Side-chain preferences at the interface between a minibinder and a bacterial TIM barrel protein

The target is a bacterial TIM barrel protein, represented by this sequence: MRAYTLGLYEKAMPGNLTWKEKLEAAKAAGFETMETEFMNTVQKAMTYVEQINSPYLGVYPDMGNITNAAVSYHTDVLKDIRRGAGHLVAVHLKETVPGVFREVPFGTGHVDFPAVIRETWELGVRKYVTEFWYTGNPEWKKDLDQAVGMMRPILDGCQ

The starting design is a 64-residue minibinder: SNFKNPEEAMQFILKEFGLEGVPLPKEIEREAAKEFAELGKEMENKTEAEFSKKFLEILKKYLQ

The site spans target helix residues including W19, K44, Y48 and I52, the strand at L57 to V59, and loop residues such as F38, Y56 and V89. All structures and effects on binding are computational predictions, not measurements. Residues belong to the binder unless marked as the target's.

Trial 1 pairs L24G, in a loop, with F55Y, in helix 3, and amounts to a predicted downgrade to binding. Glycine removes a hydrophobic side chain and tyrosine adds a hydroxyl, but neither this variant nor the start can be placed reliably on the target, so contacts offer no explanation. The start remains the current lead.

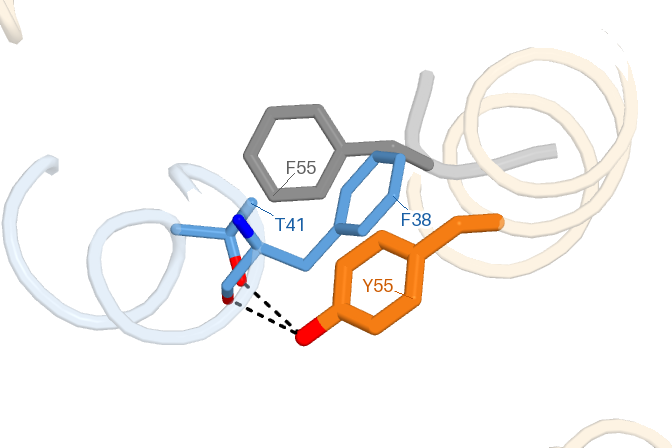
F55Y near target F38 and T41, with the old binder laid onto the new pose, the old side chain gray, the new one orange and target residues blue. These views use one predicted model apiece and draw its polar contacts as dashes; the description keeps to bonds found in a majority of the models.

When S52E is introduced in trial 2, the modelled complex is tighter. The binder now has a defined placement, in which E52, on helix 3, forms a salt bridge with target K44 and both hydrogen bonds to and rests against target Y48. Glutamate probably supplies the reach and charge that serine lacks. This variant becomes the current lead.

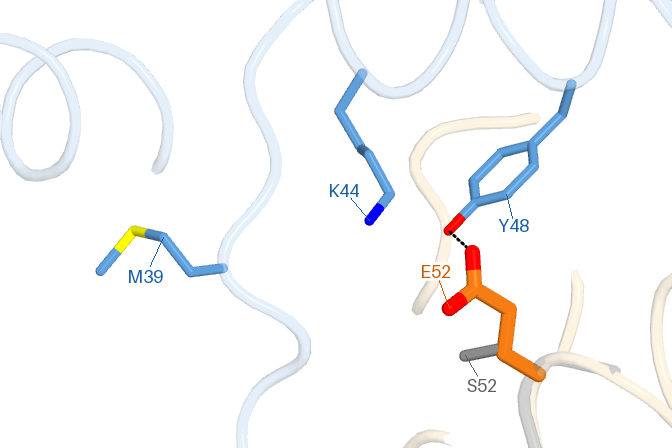
S52E with target M39, K44 and Y48.

In the E52F and L63M variant of trial 3, predicted recognition of the target is poorer than in the current lead, and the placement becomes uncertain. Phenylalanine cannot reproduce the polar bonds of E52. Methionine replaces a loop leucine that lies against target L57 and makes a backbone hydrogen bond to target S54. Either substitution could be responsible.

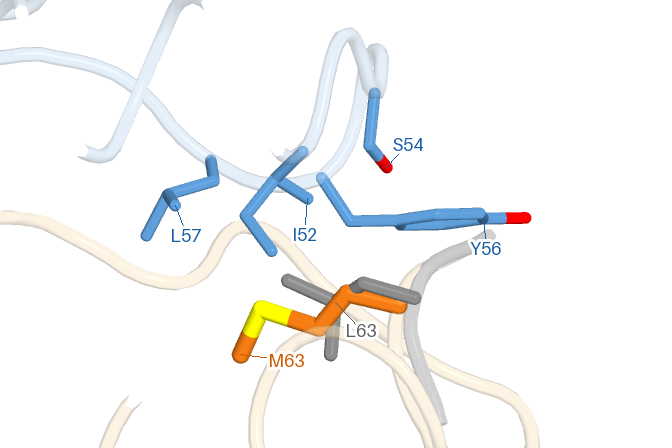
L63M with target I52, S54, Y56 and L57.

Trial 4 presents the binder carrying L19R, which is predicted to underperform the current lead. L19, on strand 1, nestles against target A45, Y48 and L57, whereas the arginine variant has no dependable placement. This largely nonpolar patch probably accommodates a long, charged side chain poorly.

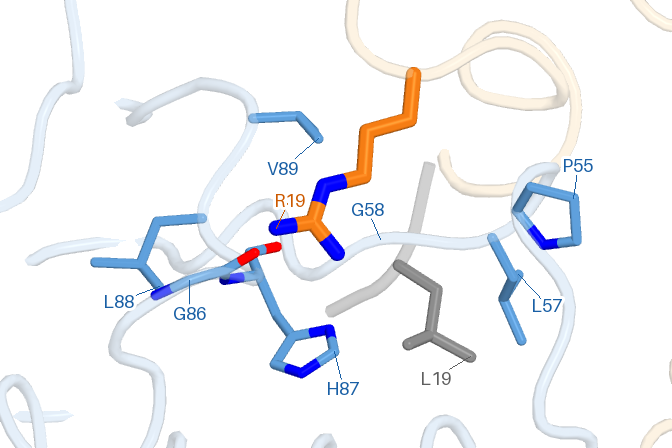
L19R, laid onto the earlier design's pose, near target P55, L57, G58 and V89.

With L63S, in trial 5, computed binding gets worse. The binder's position is again unresolved. Serine retains the backbone that bonded to target S54, so the likelier cause is the loss of leucine's hydrophobic contact with target L57.

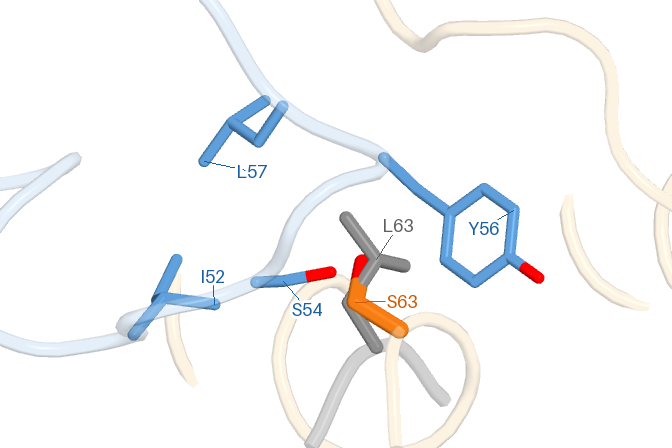
L63S with target I52, S54, Y56 and L57.

The binder with K60M, in trial 6, is expected to bind less well than the current lead. K60, on helix 3, lies against target Q51 and I52. Methionine has similar reach without the polar tip, but the variant cannot be positioned with confidence, and the cause stays unclear.

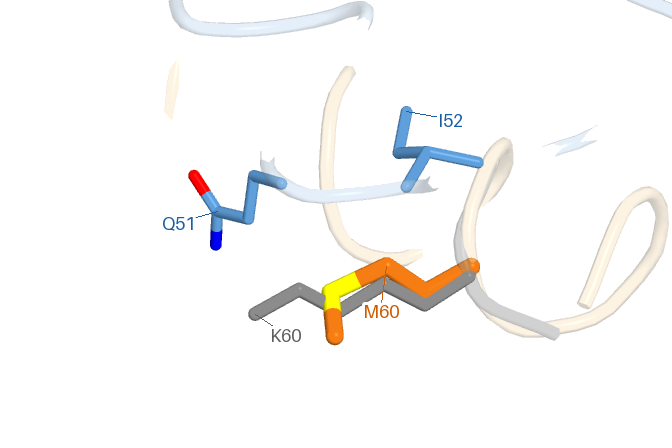
K60M with target Q51 and I52.

Trial 7, P23G, can be regarded as a large upgrade to predicted binding. Both residues only graze target Y56, and the contact gained elsewhere brings E16 near the like-charged target E37, so contacts do not explain the gain. Glycine may let the loop after strand 1 adopt a shape that proline's ring restricts. P23G joins S52E in the current lead.

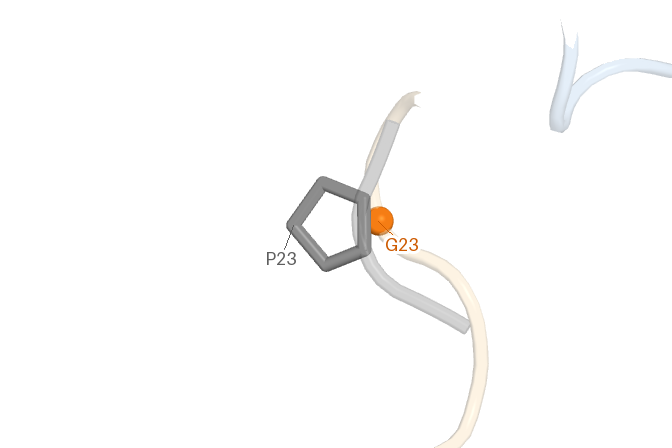
P23G, with no target residue close enough to be drawn.

When K46Y is introduced in trial 8, the predicted complex is about as tight as before. Either loop residue makes a main-chain hydrogen bond with target W19, which suggests that the side chain matters little here. The substitution is not retained.

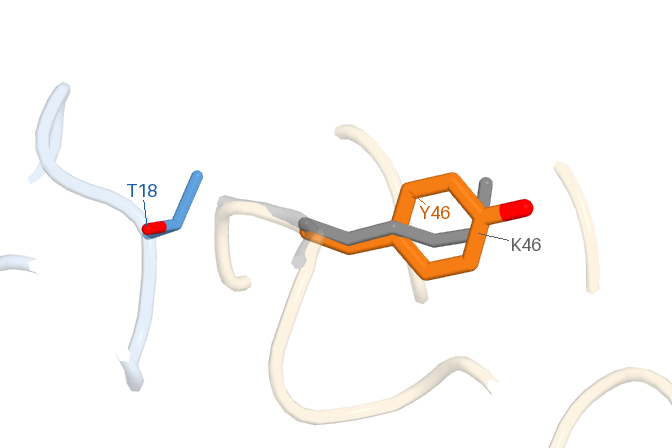
K46Y with target T18.

In the K60Q and L63F variant of trial 9, computed recognition roughly equals that of the current lead. F63 preserves leucine's contacts with target S54, Y56 and L57, while Q60 touches target I52 but not Q51. V22 also loses its packing against target Y56, and Q64 its hydrogen bond to target Q51. A larger hydrophobic residue thus seems tolerable at 63, at least alongside Q60, but the current lead stands.

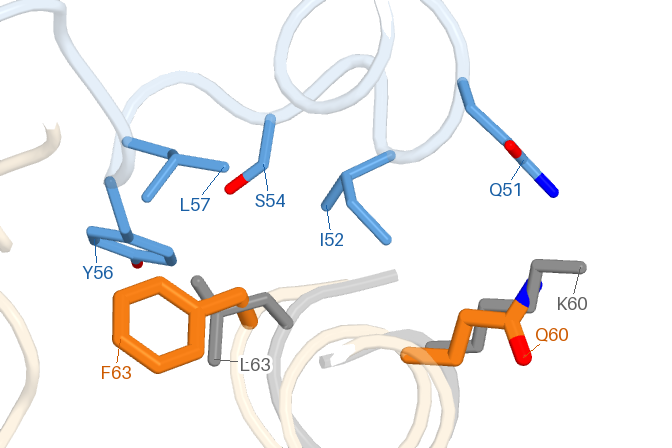
L63F and K60Q with target Q51, I52, S54, Y56 and L57.

Trial 10 presents the binder carrying L63I, which falls far below the current lead in predicted binding. Isoleucine maintains the contacts with target S54 and Y56 but no longer meets target L57, and Q64 loses its bond to the backbone of target Q51. That bond also disappears in trial 9 without a net penalty, making target L57 the likelier explanation. Branching next to the backbone may deny isoleucine the reach of leucine or phenylalanine.

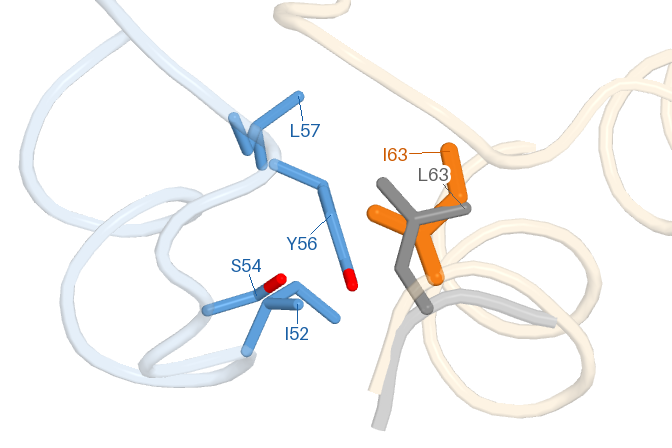
L63I with target I52, S54, Y56 and L57.

With G21L and Q64R, in trial 11, modelled binding gets better. L21, on strand 1, brushes target Y56 and L57, where glycine brushed only the former. The terminal R64 gives up glutamine's contacts with target Q51 and I52 and finds no lasting partner. Meanwhile, L63 gains packing against target I52 and S54, and V22 loses it against target Y56. A better seated L63 may account for the gain, though neither substitution can be credited alone. Both enter the current lead.

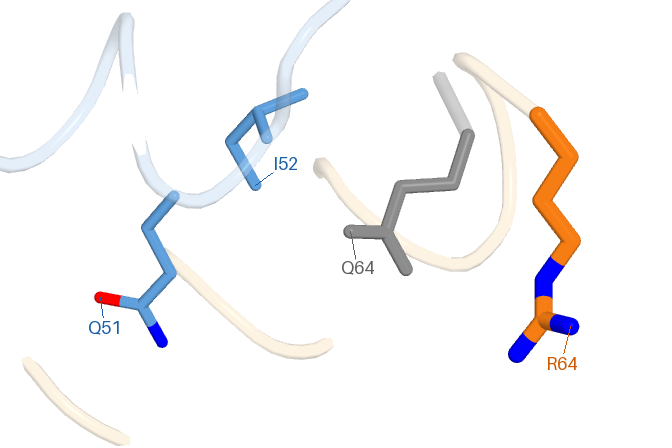
Q64R with target Q51 and I52.

The binder with E16G and L19P, in trial 12, is predicted to underperform the current lead by a wide margin. It has no reliable placement, and lacks the side chains that met target F38 (E16) and target A45, Y48 and L57 (L19). Glycine may also loosen helix 1 and proline distort strand 1, but their effects cannot be separated.

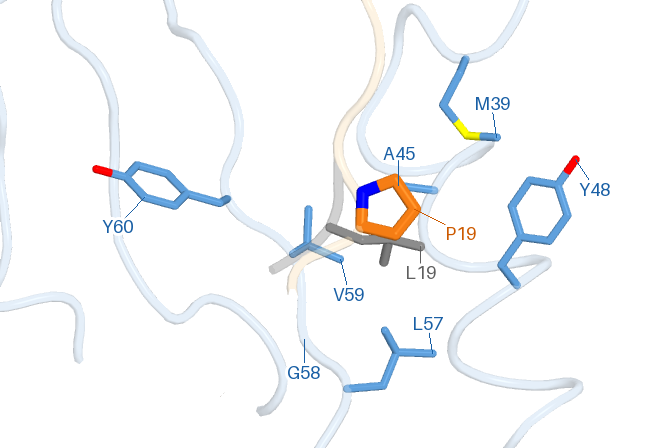
L19P with target A45, Y48, L57 and neighbouring residues.

Trial 13, V22A, is a computed downgrade to binding. The loop keeps its main-chain hydrogen bond with target Y56, but alanine falls short of target V89, which valine touches. Closer packing of L21 against target L57 apparently does not compensate.

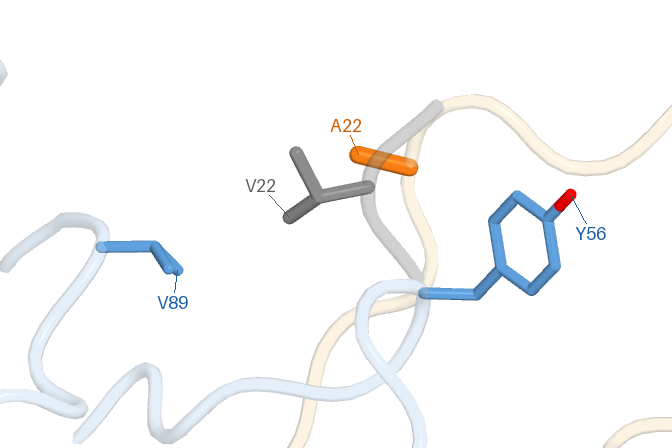
V22A with target Y56 and V89.

When G18S and L19M are introduced in trial 14, the predicted complex is weaker. S18, in the loop before strand 1, keeps the main-chain bond with target Y60, and M19 still meets target A45, Y48 and L57, although L63 loses contact with target Y56. Serine may strain a turn suited to glycine, or methionine may fit less snugly than leucine; the contacts do not decide between them.

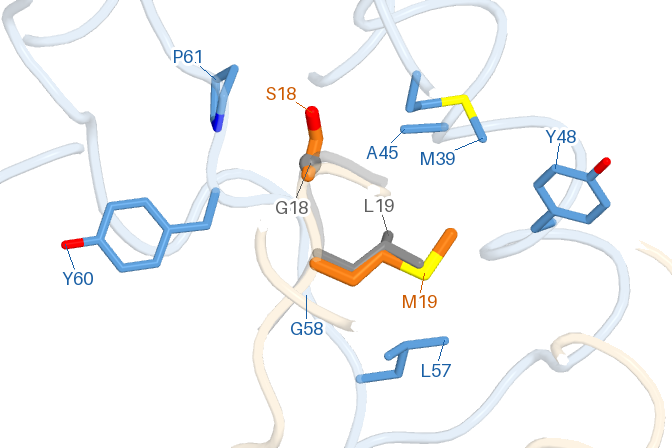
L19M and G18S with target A45, Y48, L57 and Y60.

In the E16M variant of trial 15, predicted recognition is about equal to that of the current lead. Methionine lies against target F38 as glutamate does, and adds a main-chain hydrogen bond with target M39 to no evident benefit. The charge at 16 appears dispensable, and the current lead is unchanged.

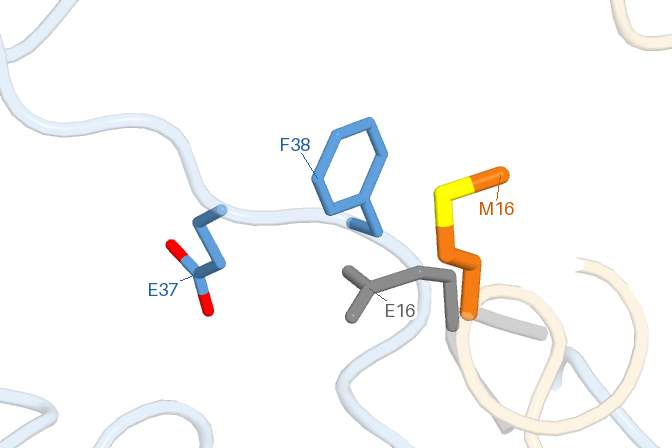
E16M with target E37 and F38.

Trial 16 presents the binder carrying E16Y and E48F, which roughly matches the current lead in computed binding. Y16 trades contact with target F38 for a main-chain bond with target M39. On helix 3, E48 forms a salt bridge with target K11 and touches target W19, but sits near the like-charged target E10; F48 merely skims target Y48. L56 gains contact with target I52, while M43 parts from target W19 and F38, and F51 from target F38. Gains and losses may cancel, and neither substitution is kept.

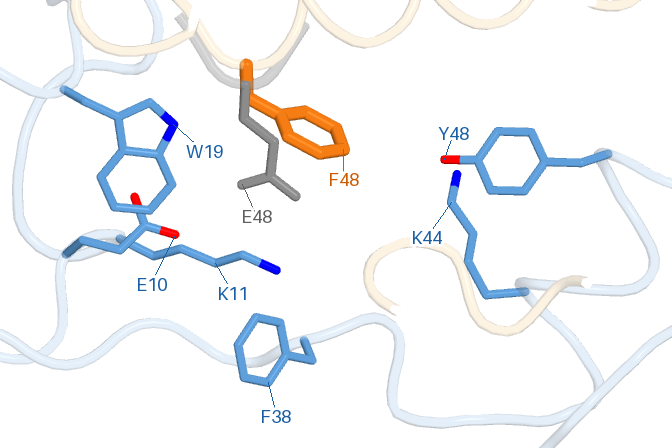
E48F with target E10, K11, W19, F38 and Y48.

With E44R, in trial 17, predicted binding stays about where it was. Both loop residues form main-chain hydrogen bonds with target W19 and K20, and arginine also leans on the latter. Reliance on the backbone probably explains why the charge reversal is tolerated. E44 stays.

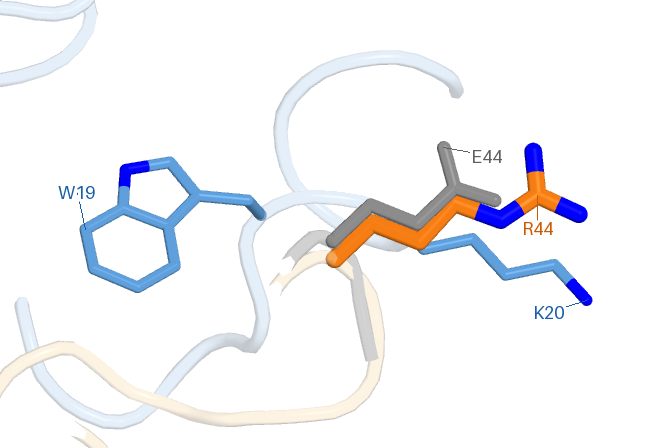
E44R with target W19 and K20.

The binder with N45E, in trial 18, approximately matches the current lead in expected affinity. Asparagine in this loop scarcely reaches target T18 and K20, whereas glutamate forms a salt bridge with that lysine. Competition from water may leave the bridge little net value, and it is not adopted.

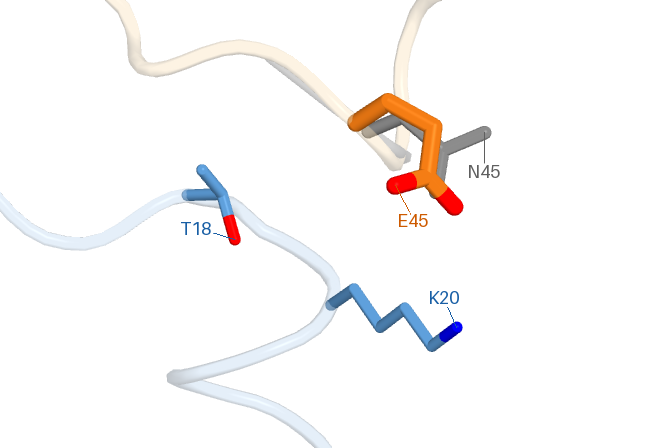
N45E with target T18 and K20.

Trial 19, combining E16M with G23P, is a large downgrade to predicted binding. M16 still meets target F38, and P23, like glycine, only grazes target Y56. Elsewhere, V22 shifts from target V89 to target Y56, P25 and L63 lose that tyrosine, and L59 gains target L57. Because E16M alone is neutral, the returning proline is the probable cause, perhaps by reshaping the loop, in agreement with trial 7.

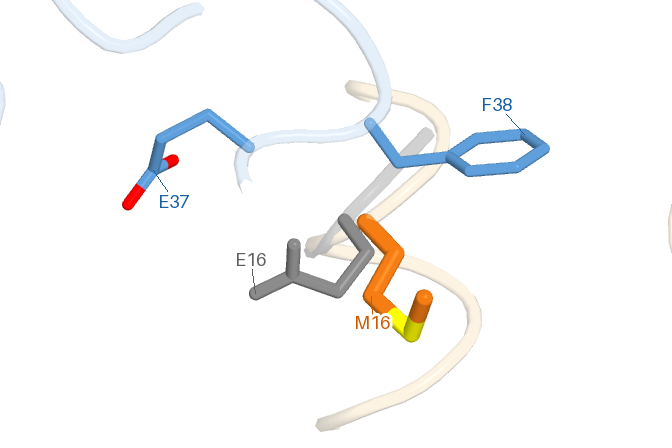
E16M with target E37 and F38.

The best design overall is that of trial 11, which carries G21L, P23G, S52E and Q64R. It has a confidently modelled interface and is predicted to bind far better than the start. Its sequence is: SNFKNPEEAMQFILKEFGLELVGLPKEIEREAAKEFAELGKEMENKTEAEFEKKFLEILKKYLR

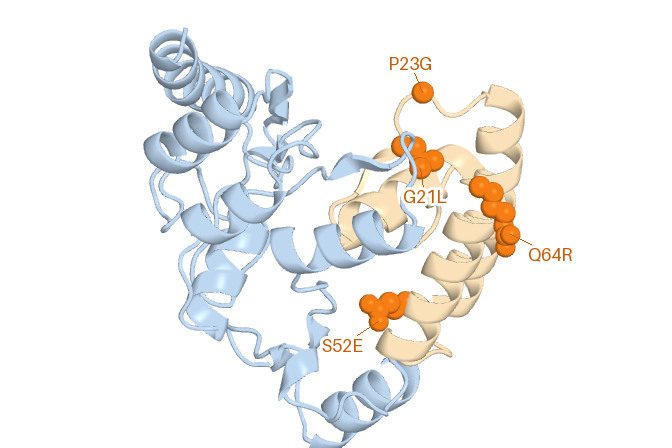
The whole final complex, with the target pale blue, the binder pale orange and side chains that differ from the start as orange spheres.

The predictions favor a binder that covers the target's A45, Y48, I52 and L57 surface with well-shaped hydrophobic side chains: leucine at 19, and leucine or possibly phenylalanine at 63. They also favor glutamate at 52 against target Y48, valine at 22 against target V89, glycine at 23, and lysine over methionine at 60. L21 and R64 are supported only as a pair. Main-chain hydrogen bonds fasten positions 18, 20 and 22 to target Y60, G58 and Y56, and positions 44 and 46 to target W19. Positions 16, 44, 45 and 46 accept the single substitutions tried without clear gain, even when a contact is added.

The predictions argue against proline at 23, arginine at 19, alanine at 22, and serine or isoleucine at 63. Proline and methionine at 19 are also suspect, although each is tested only with a second substitution. On this target, side-chain fit and a suitable loop backbone appear to matter more than simply adding contacts.